An antibody Fv against a Prevotella DUF3791 protein

The surface covered by this antibody Fv was mostly helical, a mix of polar, charged and hydrophobic side chains on a DUF3791 domain-containing protein from an unclassified Prevotella. Nothing here was made or tested, and all structures and binding outcomes were computed.

Target sequence: MIVNKNQLGRTLLQRFVEDTKVDMQVAMRFFYNSDFYASLQEESVNEDLDMLYSQFLHEFECAIATS

Starting binder: VH: QVQLQQSGAELVKPGASVKLSCKASGYTFTNREMQWVKQRPGQGLEWIGEIFPSEGVTNYNQKFKGKATLTVDTSSSTAYMQLSSLTSEDSAVYYCANMYDEFDYWGQGTTLTVSS VL: DVVMTQTPLSLPVSLGDQASISCRSSQSVQLAPNVHLLHWYLQKPGQSPKLLIYKASNRASGVPDRFSGSGSGTDFTLKISRVEAEDLGVYFCSQSLANPITFGGGTKLEIK

Predicted starting complex, target first:
């Protein structure tokens, strides 16, 4: 059960690493510096985890597209 | 107006420890990582490690494990680096920095001199 | 560790000249087809480094368009189309794909 923002963040990050195979340290830099993470609130633990993950993954996909 | 204000110069003896500070302002401290970099004359720039303030999680360059310890105090928006068992090889300018894409701000540097 | 090799070590120029600095990495710094985690900094005497270019080709805010970055994989170039006095200093490349983050040895841009 996810009870706070930090646990939510770790859960999303672990899923991201499993899906993308990016090195954990590089993944941490992307995740913790992201606009997605900056917008997370303690109340975000009550939202759909799949929806939150999709929002984060979208930011990553945009970042790796041609800038 | 992001600012990273570092603590003043230190003169210390070999074998001692020192704790350097980096006070952040102009952004939400927990939204960005803090990184530390060492610069010696003629030796270039060396990445020491990083800390993610919201979690307190750290990653270190293996070269600096056991030498450097990174911590934060989120209530004061301050990052710290403790350097232990000091030798003359630790004499350098040390920077704190956010280094992520265009969010890239450096402190003014702290000069550490380790002298017998 | 990924070794970042810069050439030349010293680059004497006249004001108004074009300058070109090379950075080569010992392994790829490519995260994605169009994303290279390769960055360029300028350090002026007595100052901390300042970001010029991130992700190989993106100019940081406030950096003049006479600065451009290019390259891919392991071979990258910073160009200054018309050197001005404010451009003098030491240029460093860095990579952030592999841990630890590593920097090139620097290229000193100086007046002939």
């Amino acid at each position: 059960m996810i009870v706070n923002k930090n646990q939510l963040g770790r859960t999303l990050l672990q899923r991201f690493v499993e899906d993308t195979k990016v090195d954990m340290q590089v993944a941490m830099r992307f995740f913790y510096n992201s606009d997605f993470y900056a917008s997370l609130q303690e109340e975000s633990v009550n939202e759909d985890l799949d929806m939150l993950y999709s929002q984060f993954l979208h930011e990553f996909e945009c970042a790796i597209a041609t800038s | 107006q992001v600012q990273l204000q570092q603590s003043g110069a230190e003169l210390v003896k070999p074998g001692a420890s020192v704790k350097l500070s980096c006070k952040a302002s102009g952004y939400t401290f927990t939204n960005r990582e803090m990184q530390w970099v060492k610069q010696r004359p003629g030796q270039g720039l060396e990445w020491i490690g990083e800390i993610f303030p919201s979690e307190g999680v750290t990653n270190y360059n293996q070269k600096f494990k056991g030498k450097a310890t990174l911590t934060v105090d989120t209530s004061s928006s301050t990052a710290y680096m403790q350097l232990s068992s000091l030798t003359s090889e630790d004499s350098a300018v040390y920077y704190c920095a956010n280094m992520y894409d265009e969010f890239d701000y450096w402190g003014q540097g702290t000069t550490l001199t380790v002298s017998s | 560790d990924v070794v970042m090799t810069q050439t030349p070590l010293s680059l004497p120029v006249s004001l108004g000249d074009q300058a070109s600095i090379s950075c080569r990495s010992s392994q790829s710094v490519q995260l994605a087809p169009n994303v290279h985690l390769l960055h360029w900094y300028l350090q002026k005497p007595g100052q901390s480094p300042k970001l010029l270019i991130y992700k190989a080709s993106n100019r940081a805010s406030g950096v003049p368009d006479r600065f451009s970055g290019s390259g891919s994989g392991t071979d990258f170039t910073l160009k200054i189309s018309r050197v001005e006095a404010e451009d003098l200093g030491v240029y460093f490349c860095s990579q952030s794909l592999a841990n630890p983050i590593t920097f090139g040895g620097g290229t000193k841009l100086e007046i002939k």

Residues are numbered sequentially along each chain. At the start, loops from both antibody chains converged on target Arg29, which formed a salt bridge with heavy-chain Glu50. Each candidate was built on and compared with the template, the best design up to that point.

1. The candidate was heavy-chain N31H + F52T + Y100R. Asn31 had rested on target Ala38, Phe52 on target Met28, Arg29 and Tyr32, and Tyr100 on target Arg29, Phe30 and Asn33. The predicted verdict was strongly detrimental. No reliable pose emerged. Removing two rings from around target Arg29 while adding a like charge was a plausible cause.

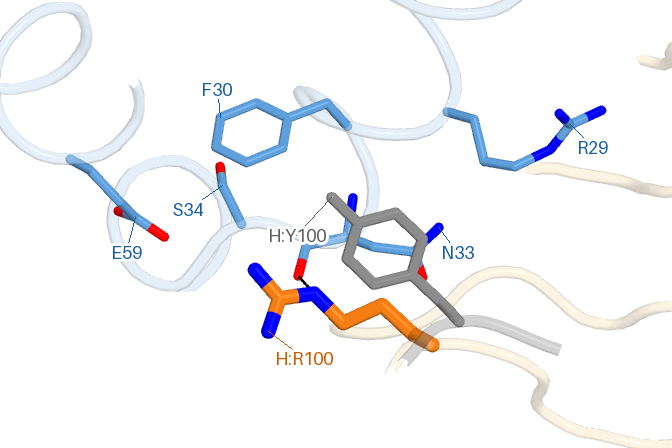
Heavy-chain Y100R near target Arg29, Phe30 and Asn33, with the old side chain gray, the new one orange and target residues blue. Only one of the repeated predictions is pictured each time, with dashes for its possible hydrogen bonds; the text counts only contacts that most of the models share.

2. Next came heavy-chain E55D + Y100R + F103S. Glu55 had lain against target Asn6, Arg10 and Tyr32, forming a salt bridge with the arginine; Tyr100 had covered target Arg29, and Phe103 had no steady contact. Incorporating these replacements was predicted to reduce affinity sharply. The complex could not be placed confidently, and Y100R was again a suspect.

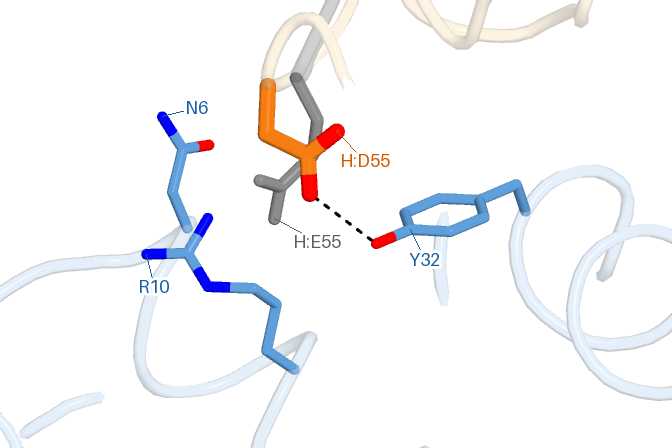
Heavy-chain E55D beside target Asn6, Arg10 and Tyr32.

3. Heavy-chain N31Q + Y100R was combined with light-chain S96A. The first two sites had touched target Ala38 and the Arg29 patch, while the Ser96 backbone had hydrogen-bonded to target Arg29. Modelling suggested a far less potent binder, with no dependable pose. Alanine keeps its backbone bonding groups, so suspicion fell on the recurring arginine, although it was never tried alone.

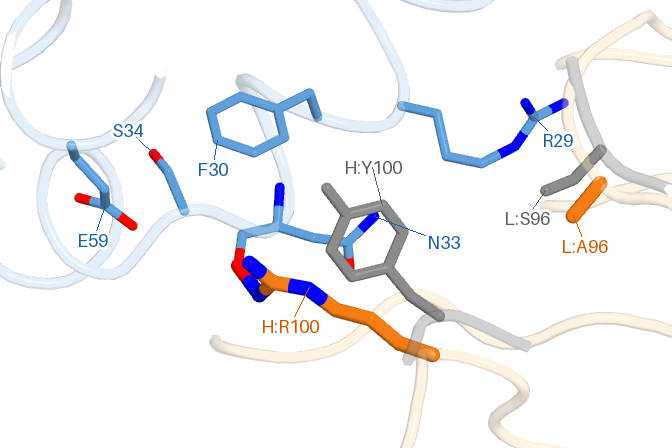
Heavy-chain Y100R and light-chain S96A near target Arg29, Phe30 and Asn33.

4. Heavy-chain N31L + Y100M changed the residues lying on target Ala38 and on target Arg29, Phe30 and Asn33. The modelled association was weaker than the template's. Leu31 reached target Tyr37 and Gln41 as well, and Met100 kept all of tyrosine's partners. However, heavy-chain Glu33 lost its backbone hydrogen bond to target Asn33 and heavy-chain Ser54 its packing on target Tyr37, which may have outweighed the gains.

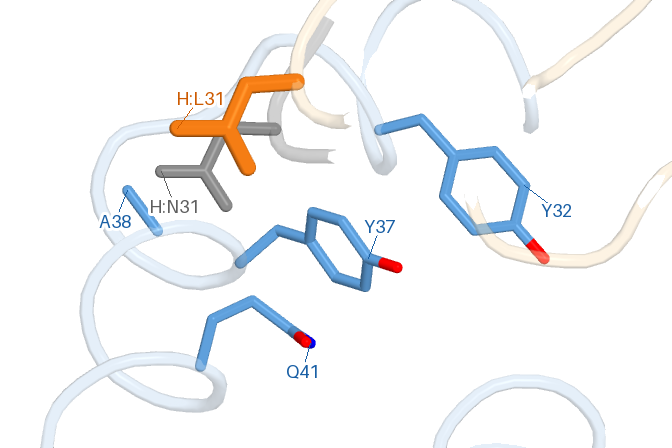
Heavy-chain N31L among target Tyr37, Ala38 and Gln41.

5. Heavy-chain N31Y came with light-chain V35M + N99H. Asn31 had touched target Ala38 and Val35 target Ile64; Asn99 had lain on target Gln25 and hydrogen-bonded to target Arg29. The computed effect was severely detrimental. Without a trustworthy pose the cause remained open, though histidine may have been a poor partner for the arginine.

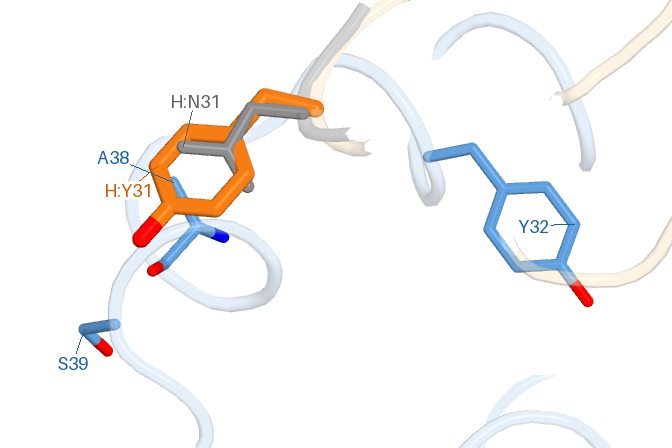
Heavy-chain N31Y, laid onto the earlier design's pose, near target Tyr32, Ala38 and Ser39.

6. This candidate joined heavy-chain S54T + Y100Q to light-chain N58F. Ser54 had hydrogen-bonded to and rested on target Tyr37, Tyr100 had covered the Arg29 patch, and Asn58 had grazed target Ser67. Together they were expected to lower affinity greatly. The pose was unresolved; a polar glutamine perhaps made a poor cover for target Phe30.

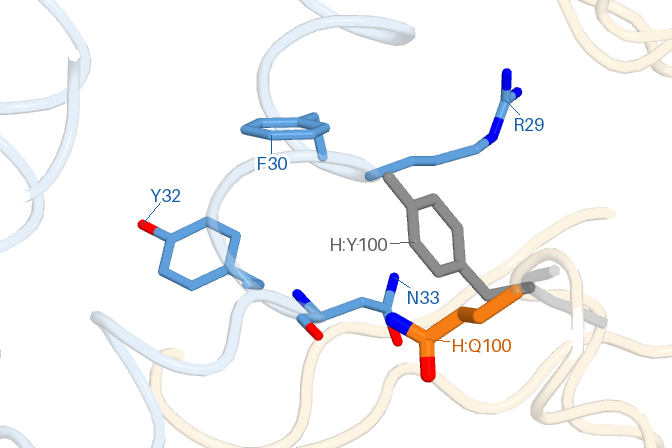
Heavy-chain Y100Q, laid onto the earlier design's pose, near target Arg29, Phe30 and Asn33.

7. Heavy-chain N59D + light-chain N99S replaced two asparagines lying on target Gln25, the second also bonded to target Arg29. The pair was predicted to make the binder less potent. The Fv adopted a different pose, in which Asp59 had no steady partner and Ser99 touched target Asn4 and bonded backbone to backbone with target Ile2. The asparagines may have helped fix the original orientation.

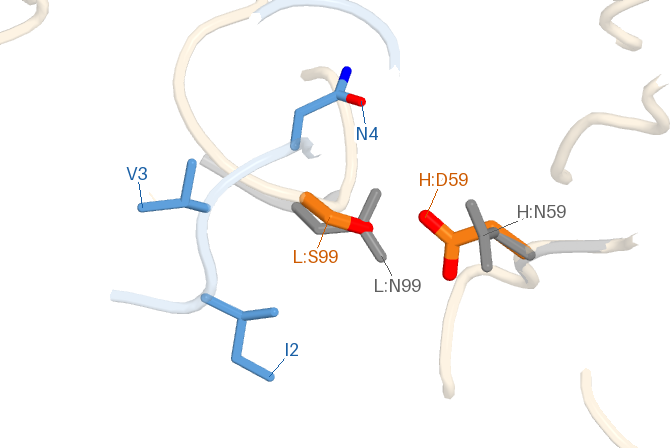
Light-chain N99S and heavy-chain N59D, with the old binder laid onto the new pose, and target Ile2, Val3 and Asn4.

8. In heavy-chain R32K + light-chain L31F, the outgoing arginine had hydrogen-bonded to the backbone of target Asn33, and the leucine had only brushed target Ile64. Modelled binding was stronger than in the template. Lys32 kept the hydrogen bond, while Phe31 spread across target Val22, Val26, Phe60 and Ile64. Covering this hydrophobic patch with a ring was the likelier explanation, though the replacements were not separated. This candidate became the template.

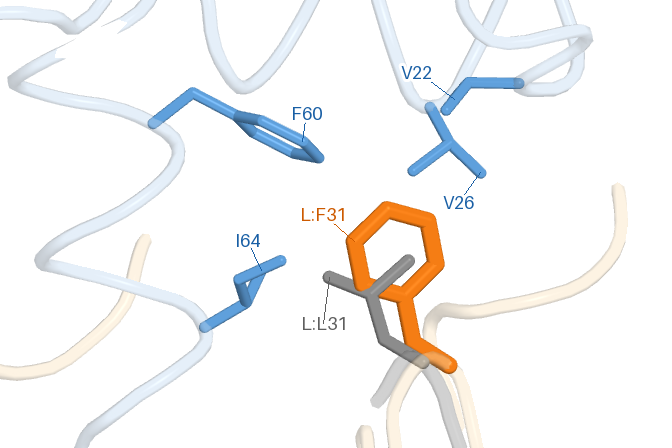
Light-chain L31F among target Val22, Val26, Phe60 and Ile64.

9. Heavy-chain T28D + N59S + Y100G altered a glancing contact with target Glu42, the packing on target Gln25 and the cover over target Arg29, Phe30 and Asn33. The prediction was strongly unfavorable. Ser59 hydrogen-bonded to target Gln25, but Asp28 and Gly100 held no steady contact, and heavy-chain Glu50 stopped packing on target Arg29. Deleting the tyrosine side chain probably left the center of the interface underfilled.

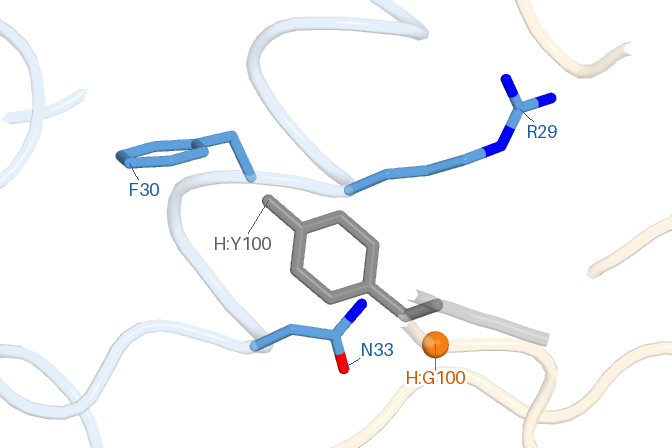
Heavy-chain Y100G beside target Arg29, Phe30 and Asn33.

10. Heavy-chain Y100V accompanied light-chain F31G + L37Q. Tyr100 had lain over the Arg29 patch and Phe31 over the hydrophobic one; Leu37 had no lasting target contact. Incorporating the set was predicted to cut affinity steeply. No convincing pose remained, plausibly because both patches lost their rings at once.

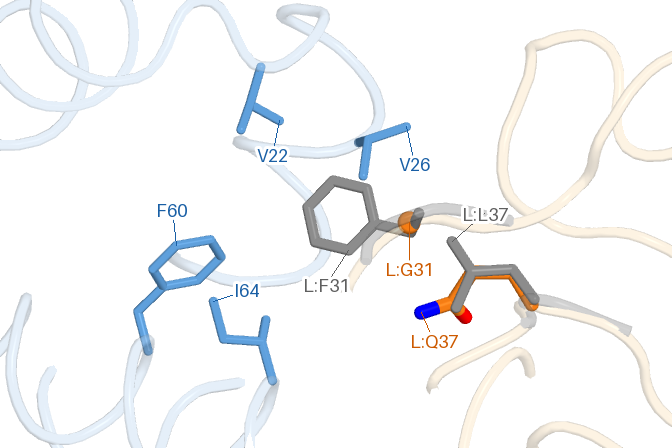
Light-chain F31G + L37Q, laid onto the earlier design's pose, with target Val22, Val26, Phe60 and Ile64.

11. The candidate was heavy-chain T28P + E33R + F52W. Thr28 had skimmed target Glu42, Glu33 had touched target Arg29 and hydrogen-bonded to target Asn33, and Phe52 had sat on target Met28, Arg29 and Tyr32. The model pointed to a much less potent binder, with an uncertain pose. A positive charge beside target Arg29 and crowding by tryptophan were both possible causes.

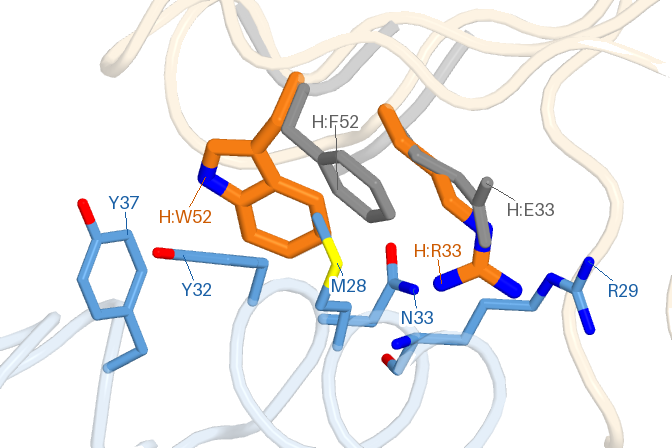
Heavy-chain F52W + E33R, laid onto the earlier design's pose, near target Met28, Arg29, Tyr32 and Asn33.

12. Heavy-chain E33D + Y100I came with light-chain N34S. Glu33 and Tyr100 had both engaged target Arg29 and Asn33, Tyr100 also touched target Phe30, and Asn34 had rested on target Ser67 with a backbone hydrogen bond. Predicted binding was about as strong as the template's, and the template stayed. Asp33 kept only its backbone bond and Ile100 touched only target Asn33, but Ser34 bonded to the backbone of target Ile64 and Thr66. Those bonds may have compensated; tyrosine was apparently not indispensable.

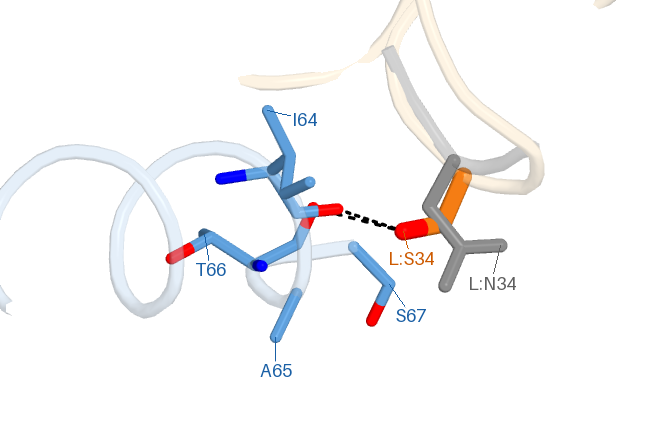
Light-chain N34S near target Ile64, Thr66 and Ser67.

13. Heavy-chain S54T + E55P was paired with light-chain S96N. Ser54 had bonded to target Tyr37, Glu55 had touched target Asn6 and Tyr32 and paired with target Arg10, and the Ser96 backbone had bonded to target Arg29. The computed verdict was beneficial. Thr54 packed on target Gln41, Pro55 stayed against target Asn6 and Tyr32, and Asn96 kept the backbone bond. Proline may have stiffened the loop enough to offset the lost salt bridge, though the contacts did not explain the gain. All three were carried forward.

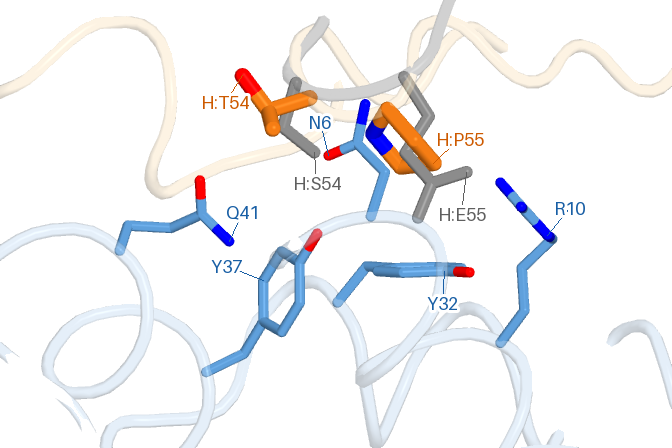
Heavy-chain S54T + E55P near target Asn6, Arg10, Tyr32, Tyr37 and Gln41.

14. Heavy-chain E33D + P55K was joined by light-chain N96D. Glu33 had engaged target Arg29 and Asn33, Pro55 target Asn6 and Tyr32, and the Asn96 backbone target Arg29. These replacements were expected to reduce affinity markedly. Both aspartates preserved the hydrogen bonds, but Asp33 lost its packing and heavy-chain Thr54 left target Gln41. Lys55 sat close to target Arg10, suggesting charge repulsion.

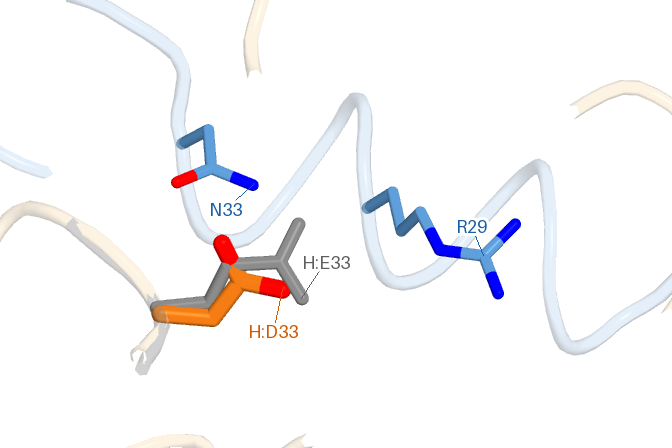
Heavy-chain E33D beside target Arg29 and Asn33.

15. Heavy-chain N59Q came with light-chain N96D + N99E. Asn59 had grazed target Gln25 and Met28; both light-chain asparagines had bonded to target Arg29, with Asn99 also on target Gln25. The variant was modelled as far less potent. Glu99 formed a salt bridge with target Arg29 and Gln59 packed on target Gln25, but heavy-chain Glu33 lost a hydrogen bond to target Asn33 and heavy-chain Thr54 again left target Gln41. Four acids around one arginine, counting heavy-chain Glu33 and Glu50, may have been too many.

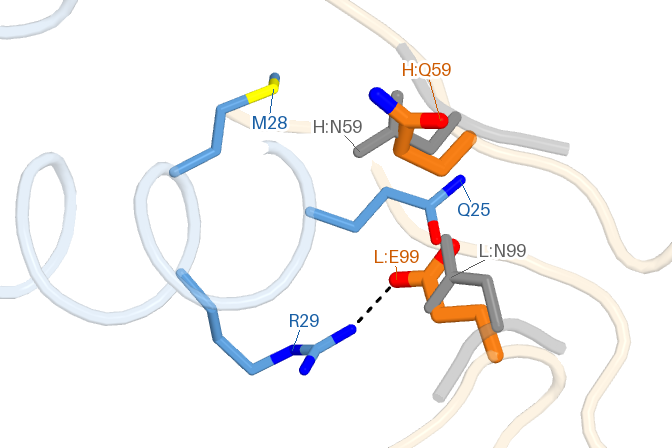
Light-chain N99E and heavy-chain N59Q near target Gln25, Met28 and Arg29.

16. Heavy-chain N31Y + E33S was combined with light-chain L97Q. Asn31 had touched target Ala38, Glu33 target Arg29 and Asn33, and Leu97 had just reached target Val26. The predicted association was stronger than the template's. Tyr31 lay across target Ala38, Gln41 and Glu42, hydrogen-bonding to the last, and heavy-chain Thr30 gained bonds to target Gln41. Ser33 kept both bonds to target Asn33 and Gln97 stayed marginal, while light-chain Phe31 slipped off target Val26. The wider hold on the helix probably helped, although N31Y had fared badly with other partners in candidate 5. This became the template.

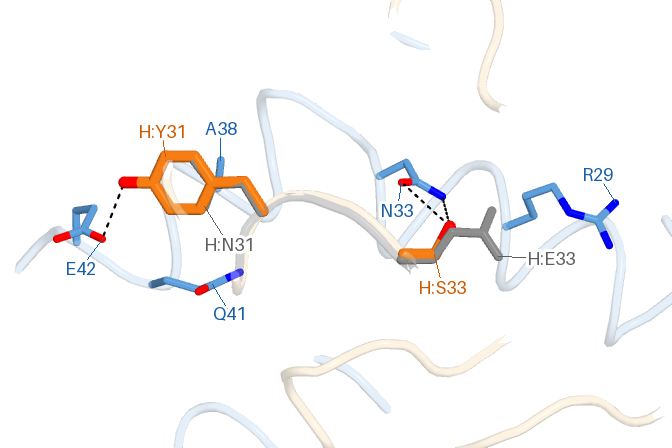
Heavy-chain N31Y + E33S near target Arg29, Asn33, Ala38, Gln41 and Glu42.

Candidate 16 was the best overall, with a confidently modelled interface and far better predicted binding than the start. It carried heavy-chain N31Y + R32K + E33S + S54T + E55P and light-chain L31F + S96N + L97Q.

Final binder: VH: QVQLQQSGAELVKPGASVKLSCKASGYTFTYKSMQWVKQRPGQGLEWIGEIFPTPGVTNYNQKFKGKATLTVDTSSSTAYMQLSSLTSEDSAVYYCANMYDEFDYWGQGTTLTVSS VL: DVVMTQTPLSLPVSLGDQASISCRSSQSVQFAPNVHLLHWYLQKPGQSPKLLIYKASNRASGVPDRFSGSGSGTDFTLKISRVEAEDLGVYFCSQNQANPITFGGGTKLEIK

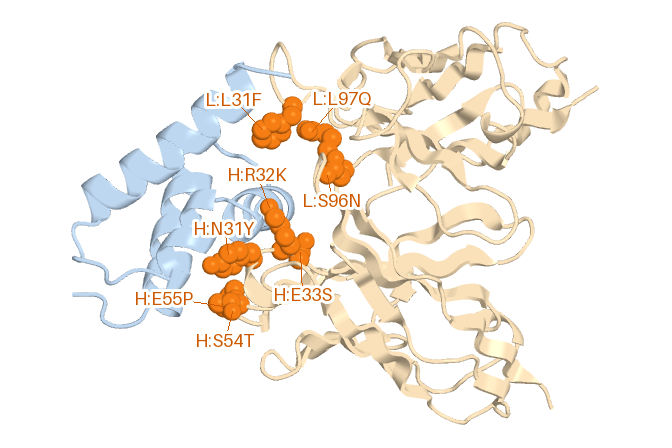
The final complex, with the target pale blue, the binder pale orange and side chains that differ from the start as orange spheres.

Since replacements always came in groups, the preferences at single positions remained inferences. The predictions favored enclosing target Arg29 with heavy-chain Glu50 for the salt bridge, heavy-chain Phe52 and Tyr100 for packing, and neutral hydrogen-bonding partners at light-chain 96 and 99. Heavy-chain 100 seemed to need a sizeable, largely hydrophobic side chain, with isoleucine tolerated in one combination. Target Asn33 was held by heavy-chain 32 and 33, where lysine and serine sufficed. Further out, the models favored a ring at light-chain 31 on the patch around target Phe60 and Ile64, tyrosine at heavy-chain 31 along target Ala38, Gln41 and Glu42, and compact threonine and proline at heavy-chain 54 and 55. They disfavored combinations that put positive charge near target Arg29 or Arg10, added acids at light-chain 96 and 99, or stripped the side chains from heavy-chain 100 or light-chain 31.